Tuning an antibody Fv against a lipoate-protein ligase

The target was lipoate-protein ligase from Halodesulfurarchaeum formicicum, possibly a single domain of it: MQATESVKVPDGKLVRVAVTFEESIEDVQITGDFFLQPPEARSDLEAAIEGQPADISVADLAAEIAAVDAECIGFEASDLAQATVEAIR

The starting Fv, numbered sequentially along each chain, was: VH: QVQLVQSGPEVKKPGASVKVSCKASGYFFENYGISWVRQAPGQGLEWLGWIIPGSGKTNYAQKFQGRVTMTTDTSTSTASMELRSLRSDDTAVYYCARDKNVFYDESDYYSRFYLDPWGQGTLVTVSS VL: DIQMTQSPVSLSASVGDRVTITCRASQSISNYLNWYQQKPGRAPKLLIYYANRLKTGGPSRFSGRGSETEFSLTISSLQPEDFATYYCQQSNSLPSTFGQGTKLEIK

The two are predicted to dock like this:
């Protein structure tokens, strides 16, 4: 299964996810006009989502994303989690 | 799971051509480049080039320019590499690998990649 | 083309040893250096990307450091499954190029 979803964060940035999933999330690509510090942490955010159950809750996924050592500018961990869960839905 | 599965081994004579295929699954095929890398028996790794599935853009290492053609078919999520005018020193295992990059959105850079995952490899033997 | 030189070419070490493998670039490659592990008869596997970033799920005993022209891969406590050949790869400039490899043998 493959799906994409976008969220425009109020007063923030566009976050887009491309998700490939079956029982678990196999691959995630995060794009958008946000900023990350450091920029390489995009791969860490993607890795935090990959391998999670496809039926993971927004709250549980947000906790996994929030544990990544990265400064996300233009979105919160819950925004990314919501976009991901909505893409799978 | 993300995986690349390659076509079977080939035996060729000098002067012939070979085409190796690589079928991708588990990710958006058109969102990532595909590199081809070879390894002669008992030797190290040598990058041949990459192809970007969406645009069809290629970059071939100068050593292979004129002898190699890389293509993709997005409807089957398949990358192919053809090497022409084979010589005995082209005997090698040929790998496809997915190019990953954290900068692909911002600058369209197709260097700065790392390779993950790799296909299982395809042995091409060139002998008379 | 950017030449990548690994040292040593081979080494033997005991389980539990700390092992360091080096990779030198012929010109600056910033931090765009990757490390791969290859076991006999298998495809290479990504260990570290961009000099010091361990692939998720990789063993924490592996670490990378360096920038510009000098890089190293360290295994803090060698395990039997670490018997392999290790390759560095620069991806700062096309064509991408690999070091010649370092074969690690367990005593």
């Amino acid at each position: 299964m493959q799906a994409t979803e976008s969220v425009k964060v109020p007063d923030g940035k566009l976050v887009r996810v491309a998700v490939t999933f079956e029982e678990s999330i196999e691959d995630v690509q995060i794009t958008g006009d946000f900023f990350l510090q450091p920029p390489e942490a995009r791969s860490d955010l993607e890795a935090a989502i990959e391998g999670q159950p496809a039926d993971i809750s927004v709250a549980d996924l947000a906790a996994e994303i929030a544990a990544v050592d990265a400064e996300c500018i233009g979105f919160e961990a819950s925004d990314l989690a919501q976009a991901t869960v909505e893409a799978i839905r | 799971q993300v995986q690349l599965v390659q076509s079977g081994p080939e035996v060729k004579k000098p002067g012939a051509s070979v085409k190796v295929s690589c079928k991708a699954s588990g990710y958006f095929f058109e969102n990532y480049g595909i590199s081809w890398v070879r390894q002669a028996p008992g030797q190290g790794l040598e990058w041949l080039g990459w192809i970007i599935p969406g645009s069809g853009k290629t970059n071939y290492a100068q050593k292979f320019q004129g002898r190699v053609t890389m293509t993709t078919d997005t409807s089957t999520s398949t990358a192919s590499m053809e090497l022409r005018s084979l010589r005995s020193d082209d005997t090698a295992v040929y790998y496809c690998a997915r190019d990953k990059n954290v900068f692909y959105d911002e600058s369209d850079y197709y260097s700065r990649f790392y390779l993950d995952p790799w296909g299982q490899g395809t042995l091409v033997t060139v002998s008379s | 083309d950017i030449q990548m030189t690994q040292s040593p070419v081979s080494l033997s070490a005991s389980v539990g040893d700390r092992v360091t493998i080096t990779c030198r670039a012929s010109q600056s490659i910033s931090n765009y250096l990757n490390w791969y592990q290859q076991k006999p008869g298998r495809a290479p596997k990504l260990l570290i990307y961009y000099a010091n970033r361990l692939k998720t799920g990789g063993p924490s005993r592996f670490s990378g450091r360096g920038s510009e022209t000098e890089f190293s891969l360290t295994i803090s406590s060698l395990q039997p499954e670490d018997f392999a050949t290790y390759y560095c790869q620069q991806s700062n400039s096309l064509p991408s190029t690999f070091g010649q490899g370092t074969k690690l043998e367990i005593k």

All structures and binding effects were computed rather than measured.

The first variant combined VH R98P, Y104W and E106L, which sharply lowered predicted affinity relative to the starting design. In CDR-H3, R98 had formed a salt bridge with target D27 and Y104 had rested against target Q29 and T31, while E106 had no lasting contact. The variant could not be placed reliably on the target. Proline cannot replace arginine's charge, a plausible cost, though the three effects could not be separated.

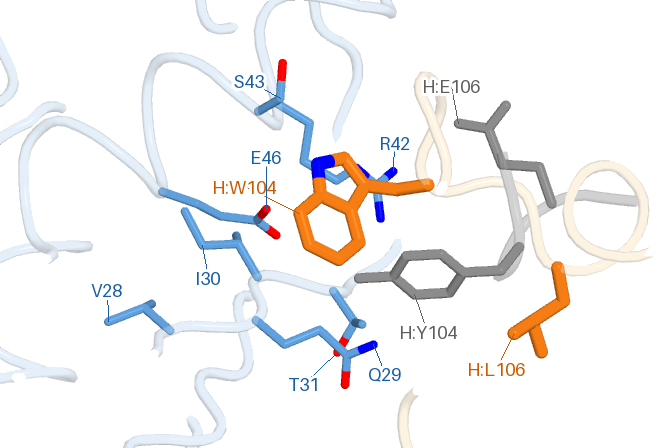
VH Y104W and E106L overlaid on the starting pose near target Q29, T31 and R42, with old side chains gray, new ones orange and target residues blue. Only one of the repeated predictions is pictured each time, with dashes for its possible hydrogen bonds; the discussion ignores those that don't recur across predictions.

VH Y27S with V102A yielded a binder expected to grip far less firmly than the starting design. Y27, in CDR-H1, had lain against target D27 and hydrogen bonded through its backbone to target Q2, and V102 had touched target E40. No dependable binding mode emerged, perhaps because both smaller side chains offered less surface.

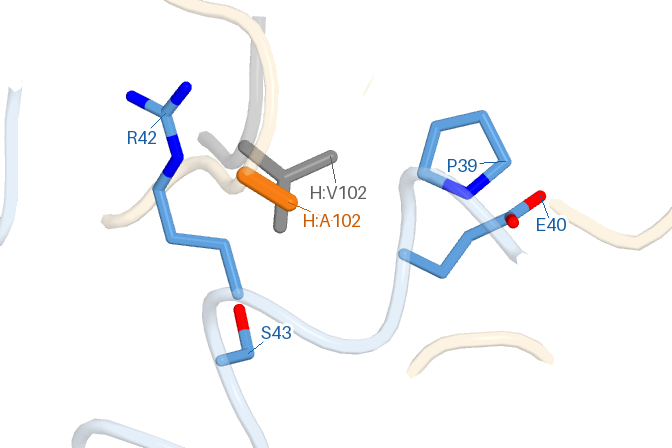
VH V102A near target P39, E40, R42 and S43.

The VH V102Y and F103Y variant was also predicted to bind much more weakly than the start. Y103 turned a glancing contact with target P39 and E40 into closer packing and a hydrogen bond to E40, but Y102 lost valine's hold on that glutamate. Elsewhere, gains were mixed with losses, including the hydrogen bond from VL Y49 to target S43. The contacts did not explain so large a drop.

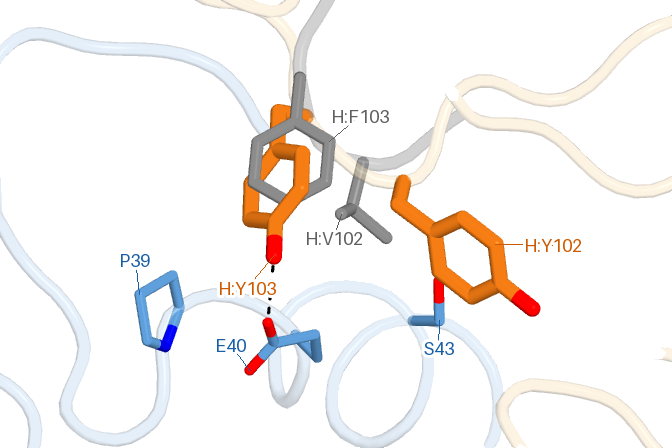
VH V102Y and F103Y beside target P39, E40 and S43.

Against the same baseline, VH Y32D, F103M and Y104H raised predicted affinity, and this variant became the current lead. Y32 had hydrogen bonded to target D27 and leaned on target Q29, whereas D32 hydrogen bonded to Q29, whose amide is a natural partner for a carboxylate. M103 only grazed target R42, and H104 gave up the tyrosine's contacts.

CDR-H1 also resettled. VH G26 and F28 gained backbone hydrogen bonds to target T20 and Q29, respectively, VH Y27 traded target Q2 and D27 for Q29, and VH N31 lost its backbone bond to Q29. A better fit along the target's strands may explain the gain, but no single substitution could be credited.

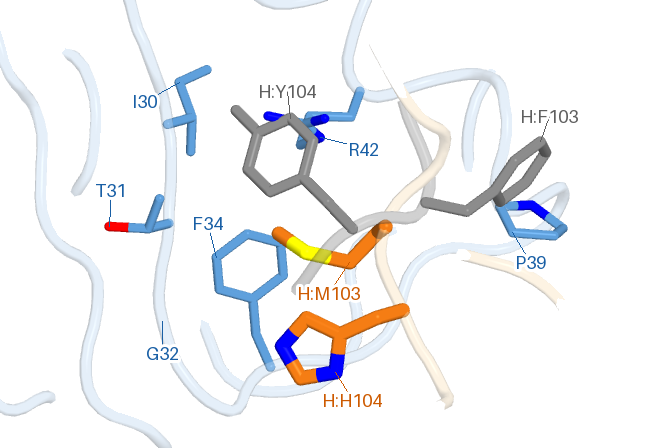
VH Y104H and F103M near target T31, P39 and R42, with the old binder overlaid on the new pose.

VH F28T with VL R53A gave a binder modelled to hold far less firmly than the new lead. F28 had spread across target Q2, A3, T4 and A18, and R53, in CDR-L2, had formed a salt bridge with target D44. The variant found no convincing placement. It had shed both a broad ring and a complementary charge, and either could have mattered.

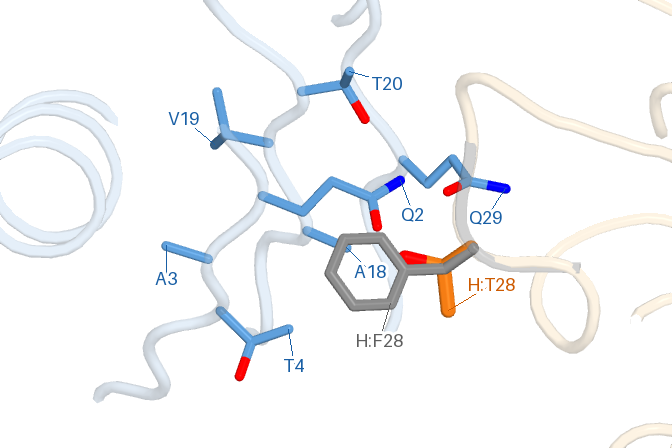
VH F28T overlaid on the lead's pose near target Q2, A3, T4 and A18.

Much weaker binding than the lead's was expected for VH F28L, D32R and M103G. These removed the ring at 28, reversed the charge of target Q29's hydrogen bond partner, and deleted a side chain that had just reached target R42. The modelled complex was too uncertain to show what replaced those contacts.

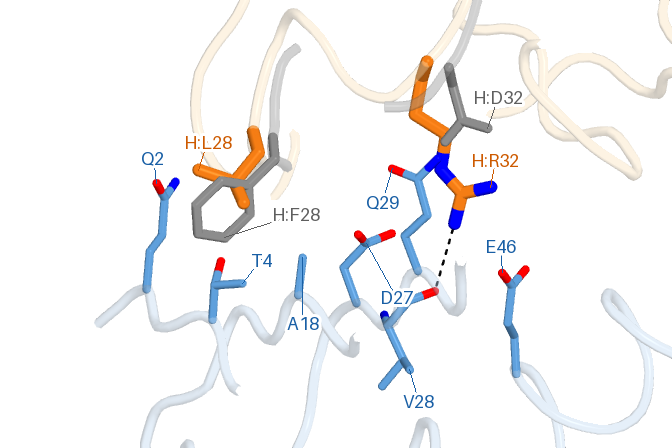
VH F28L and D32R near target Q2, T4, A18 and Q29.

VL Y49N and R53K improved predicted affinity over the lead and were carried forward, joining the three VH substitutions in the current lead. Framework residue Y49 had sat against target S43 and hydrogen bonded to target D44. The smaller N49 hydrogen bonded to S43 instead, while VH Y114 lost its own bond to that serine. K53 preserved both the packing and the salt bridge with D44. A compact amide beside a retained positive charge may suit this polar helix, although neither change was tested alone.

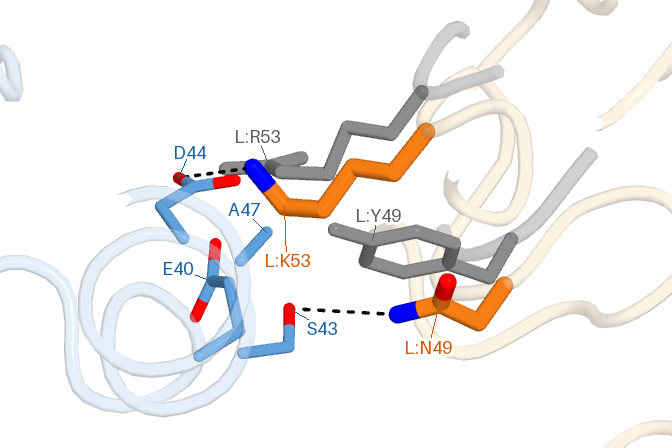
VL R53K and Y49N beside target E40, S43, D44 and A47.

VH Y27L, H104G and Y114H produced a binder predicted to grip much less firmly than this lead. Y27 and Y114 had been in close contact with target Q29 and S43, respectively, and their replacements merely brushed the surface. G104 skimmed target R42, where histidine had made no stable contact. VH K100 gained a salt bridge to target E50, but VL N31 and Y32 lost target E40 and VL N49 lost S43, suggesting a looser hold on the helix.

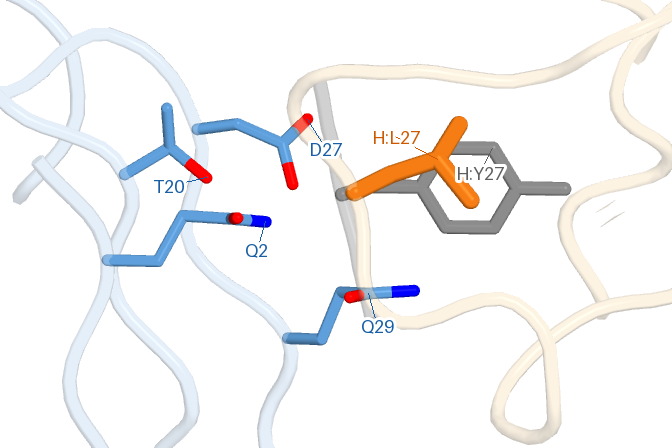
VH Y27L near target Q2, T20, D27 and Q29.

The variant with VH Y27S, VH N31L and VL T56I was expected to fall far short of the lead. Y27 and N31 had both pressed against target Q29, while T56 had scarcely reached target A47. No trustworthy pose was obtained. Disturbing two neighbors of Q29 at once was a possible cause.

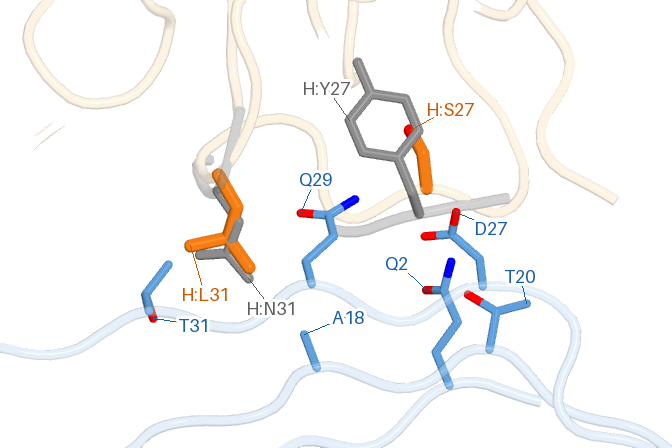
VH N31L and Y27S near target Q2, T20, Q29 and T31.

With the lead as the baseline, VH D32Y, VH M103V and VL Y50N greatly reduced predicted affinity. D32 had bonded to target Q29, M103 had lightly touched target P39 and R42, and Y50 had lain against target E40. The binding mode became uncertain. Tyrosine at VH 32 had been compatible with the starting pose, so its return alone was not an obvious explanation.

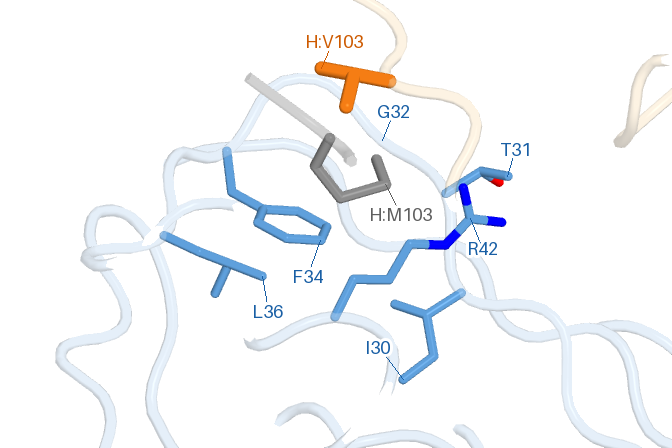
VH M103V overlaid on the lead's pose near target T31, F34 and R42.

VH F28L, V102Y and Y114W left the binder with a far looser modelled grip than the lead's. L28 kept the backbone bond to target Q29 but, of the patch phenylalanine had covered, reached only A18. Y102 retained target E40 and lost P39, while W114 still rested on target S43. The salt bridge from VH K100 to target E46 also disappeared, as did the hydrogen bonds from VL N31 to E40 and VL N49 to S43. Both the strand and helix contacts had thinned, which probably contributed.

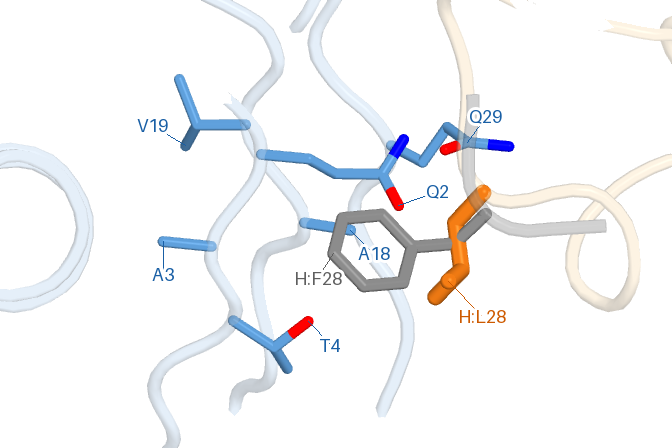
VH F28L beside target Q2, A3, T4 and A18.

VH D32M, VH M103R and VL T56V were predicted to bind far more weakly than the lead. M32 touched target Q29 without aspartate's hydrogen bond, and V56 moved closer to target A47. R103 formed a salt bridge with target E46 but placed its positive charge near target R42, where repulsion may have offset the benefit. The pose shifted, adding polar contacts elsewhere while VH Y27, F28 and V102 lost their packing against target Q29, A3 and P39, respectively.

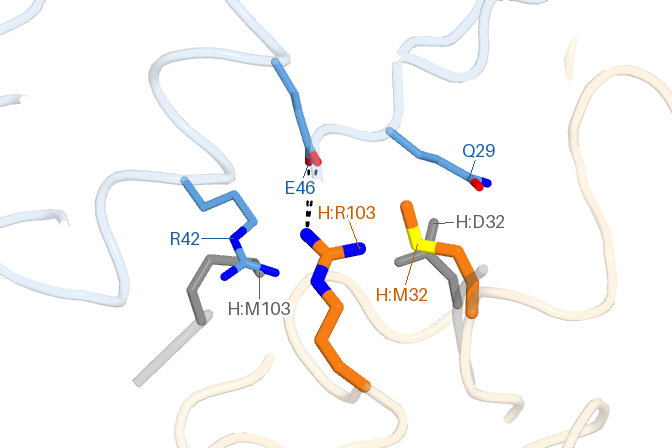
VH M103R and D32M near target Q29, R42 and E46, with the old binder overlaid on the new pose.

VH F28I, N31T and N101D cut predicted affinity steeply from the lead's level. F28 and N31 had contacted the target's strands, and N101 had made a backbone hydrogen bond to target R42. The variant's position on the target was unresolved. Aspartate could in principle keep a backbone bond, so the lost ring, or a new negative charge facing a largely acidic helix, seemed a likelier cost.

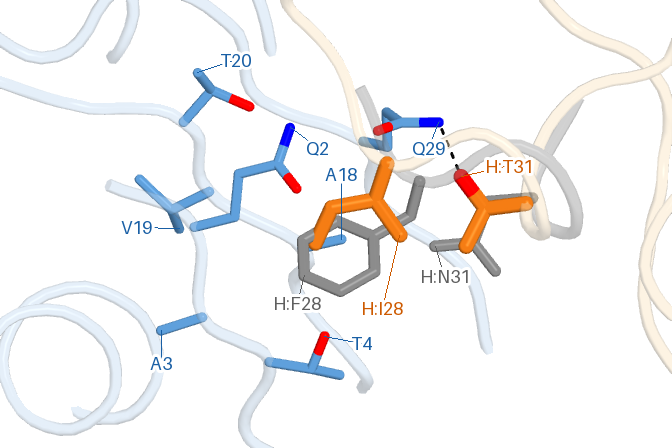
VH F28I and N31T near target Q2, T4, A18 and Q29.

VH F28I paired with D32Q gave a binder expected to hold much less tightly than the lead. I28 reached target Q2 and A18 but lost A3, T4 and the backbone bond to Q29. Q32 lay against target Q29 without hydrogen bonding to it. VH Y27 also lost Q29, and VL Y32 lost its packing on target E40. A new hydrogen bond from VH N101 to target R42 apparently did not compensate.

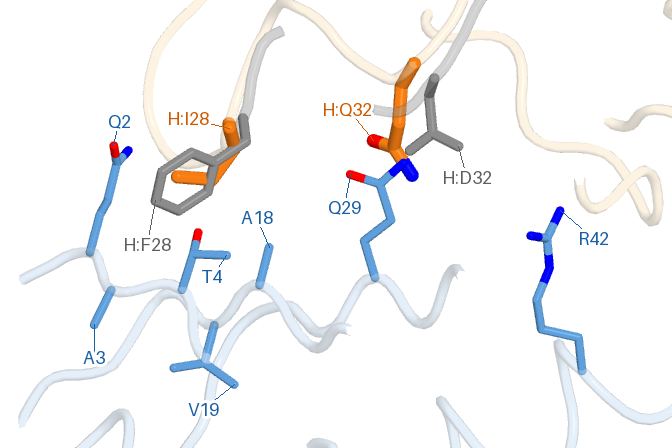
VH F28I and D32Q near target Q2, A18 and Q29.

The VH F28L, VH H104Y and VL N31Y variant was predicted to bind more weakly than the lead, though the drop was moderate. L28 again kept only target A18 and the backbone bond to Q29. Y104 added a contact with target P39, while VL Y31 forfeited asparagine's hydrogen bond to target E40. The milder loss suggested that the other substitutions had contributed to the steeper declines seen with F28L.

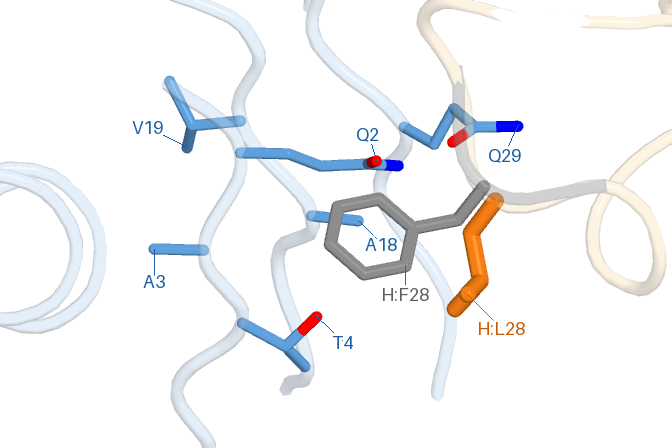
VH F28L near target Q2, A3, T4, A18 and Q29.

VH Y27V with VL N49D lowered predicted affinity far below the lead's. Y27 had covered target Q29, and N49 had hydrogen bonded to target S43. No pose could be assigned with confidence. Valine may have been too short, and aspartate may have been repelled by nearby target D44.

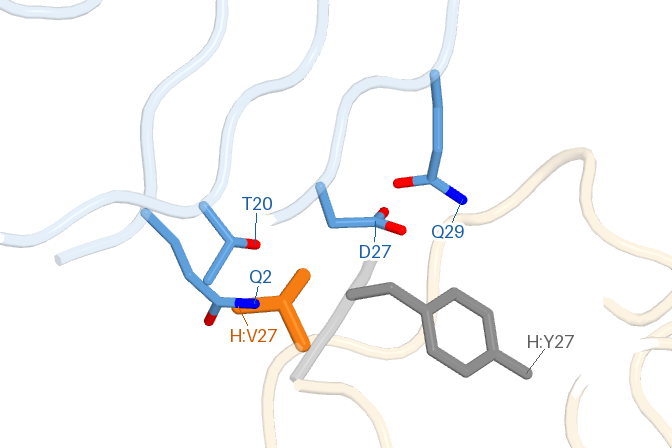
VH Y27V overlaid on the lead's pose near target Q2, T20, D27 and Q29.

VH N101F, VL N49S and VL Y50D yielded a binder modelled to grip far less firmly than the lead. The original residues had engaged target R42, S43 and E40, respectively, and none of the replacements kept a stable contact. VH V102 also lost target P39, and VL Y32 lost its packing on E40. Serine may have lacked the reach, while aspartate was probably a poor neighbor for that glutamate.

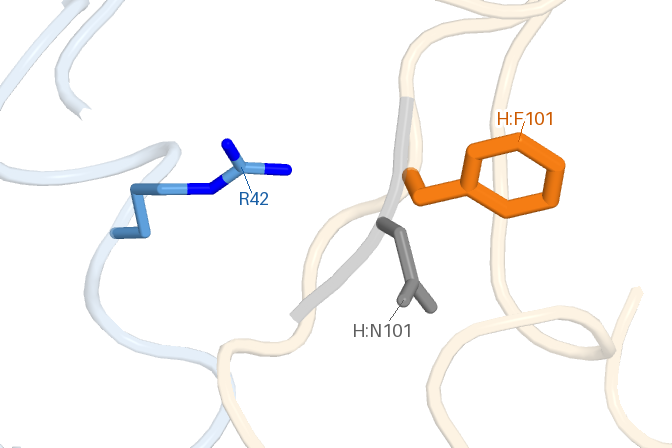
VH N101F beside target R42.

The best design overall carried VH Y32D, F103M and Y104H with VL Y49N and R53K. It had a confidently modelled interface and was predicted to bind far better than the start: VH: QVQLVQSGPEVKKPGASVKVSCKASGYFFENDGISWVRQAPGQGLEWLGWIIPGSGKTNYAQKFQGRVTMTTDTSTSTASMELRSLRSDDTAVYYCARDKNVMHDESDYYSRFYLDPWGQGTLVTVSS VL: DIQMTQSPVSLSASVGDRVTITCRASQSISNYLNWYQQKPGRAPKLLINYANKLKTGGPSRFSGRGSETEFSLTISSLQPEDFATYYCQQSNSLPSTFGQGTKLEIK

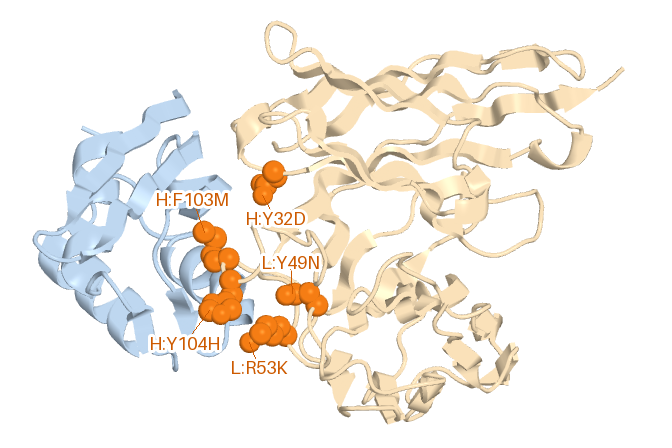
The whole final complex, with the target pale blue, the binder pale orange and side chains that differ from the start as orange spheres.

The predictions favored a binder that held both the target's strands and its helix, although the grouped substitutions make each preference an inference. On the strands, they favored a broad aromatic ring at VH 28 over target Q2, A3, T4 and A18, with VH Y27, N31 and a short hydrogen bond acceptor, D32, gathered around target Q29. Every variant that replaced Y27 or F28 fared worse.

The target's acidic residues were best matched by positive charges, with VH R98 at D27, VH K100 at E46 and VL K53 at D44. Along the helix, the favored design placed a compact valine at VH 102 against target P39 and E40, surrounded E40 with VL N31, Y32 and Y50, and met target S43 with a neutral amide at VL 49 and the ring of VH Y114. The predictions argued against shrinking the CDR-H1 aromatics, adding negative charge beside target E40 or D44, bringing positive charge close to target R42, and gaining an isolated contact at the expense of the surrounding fit.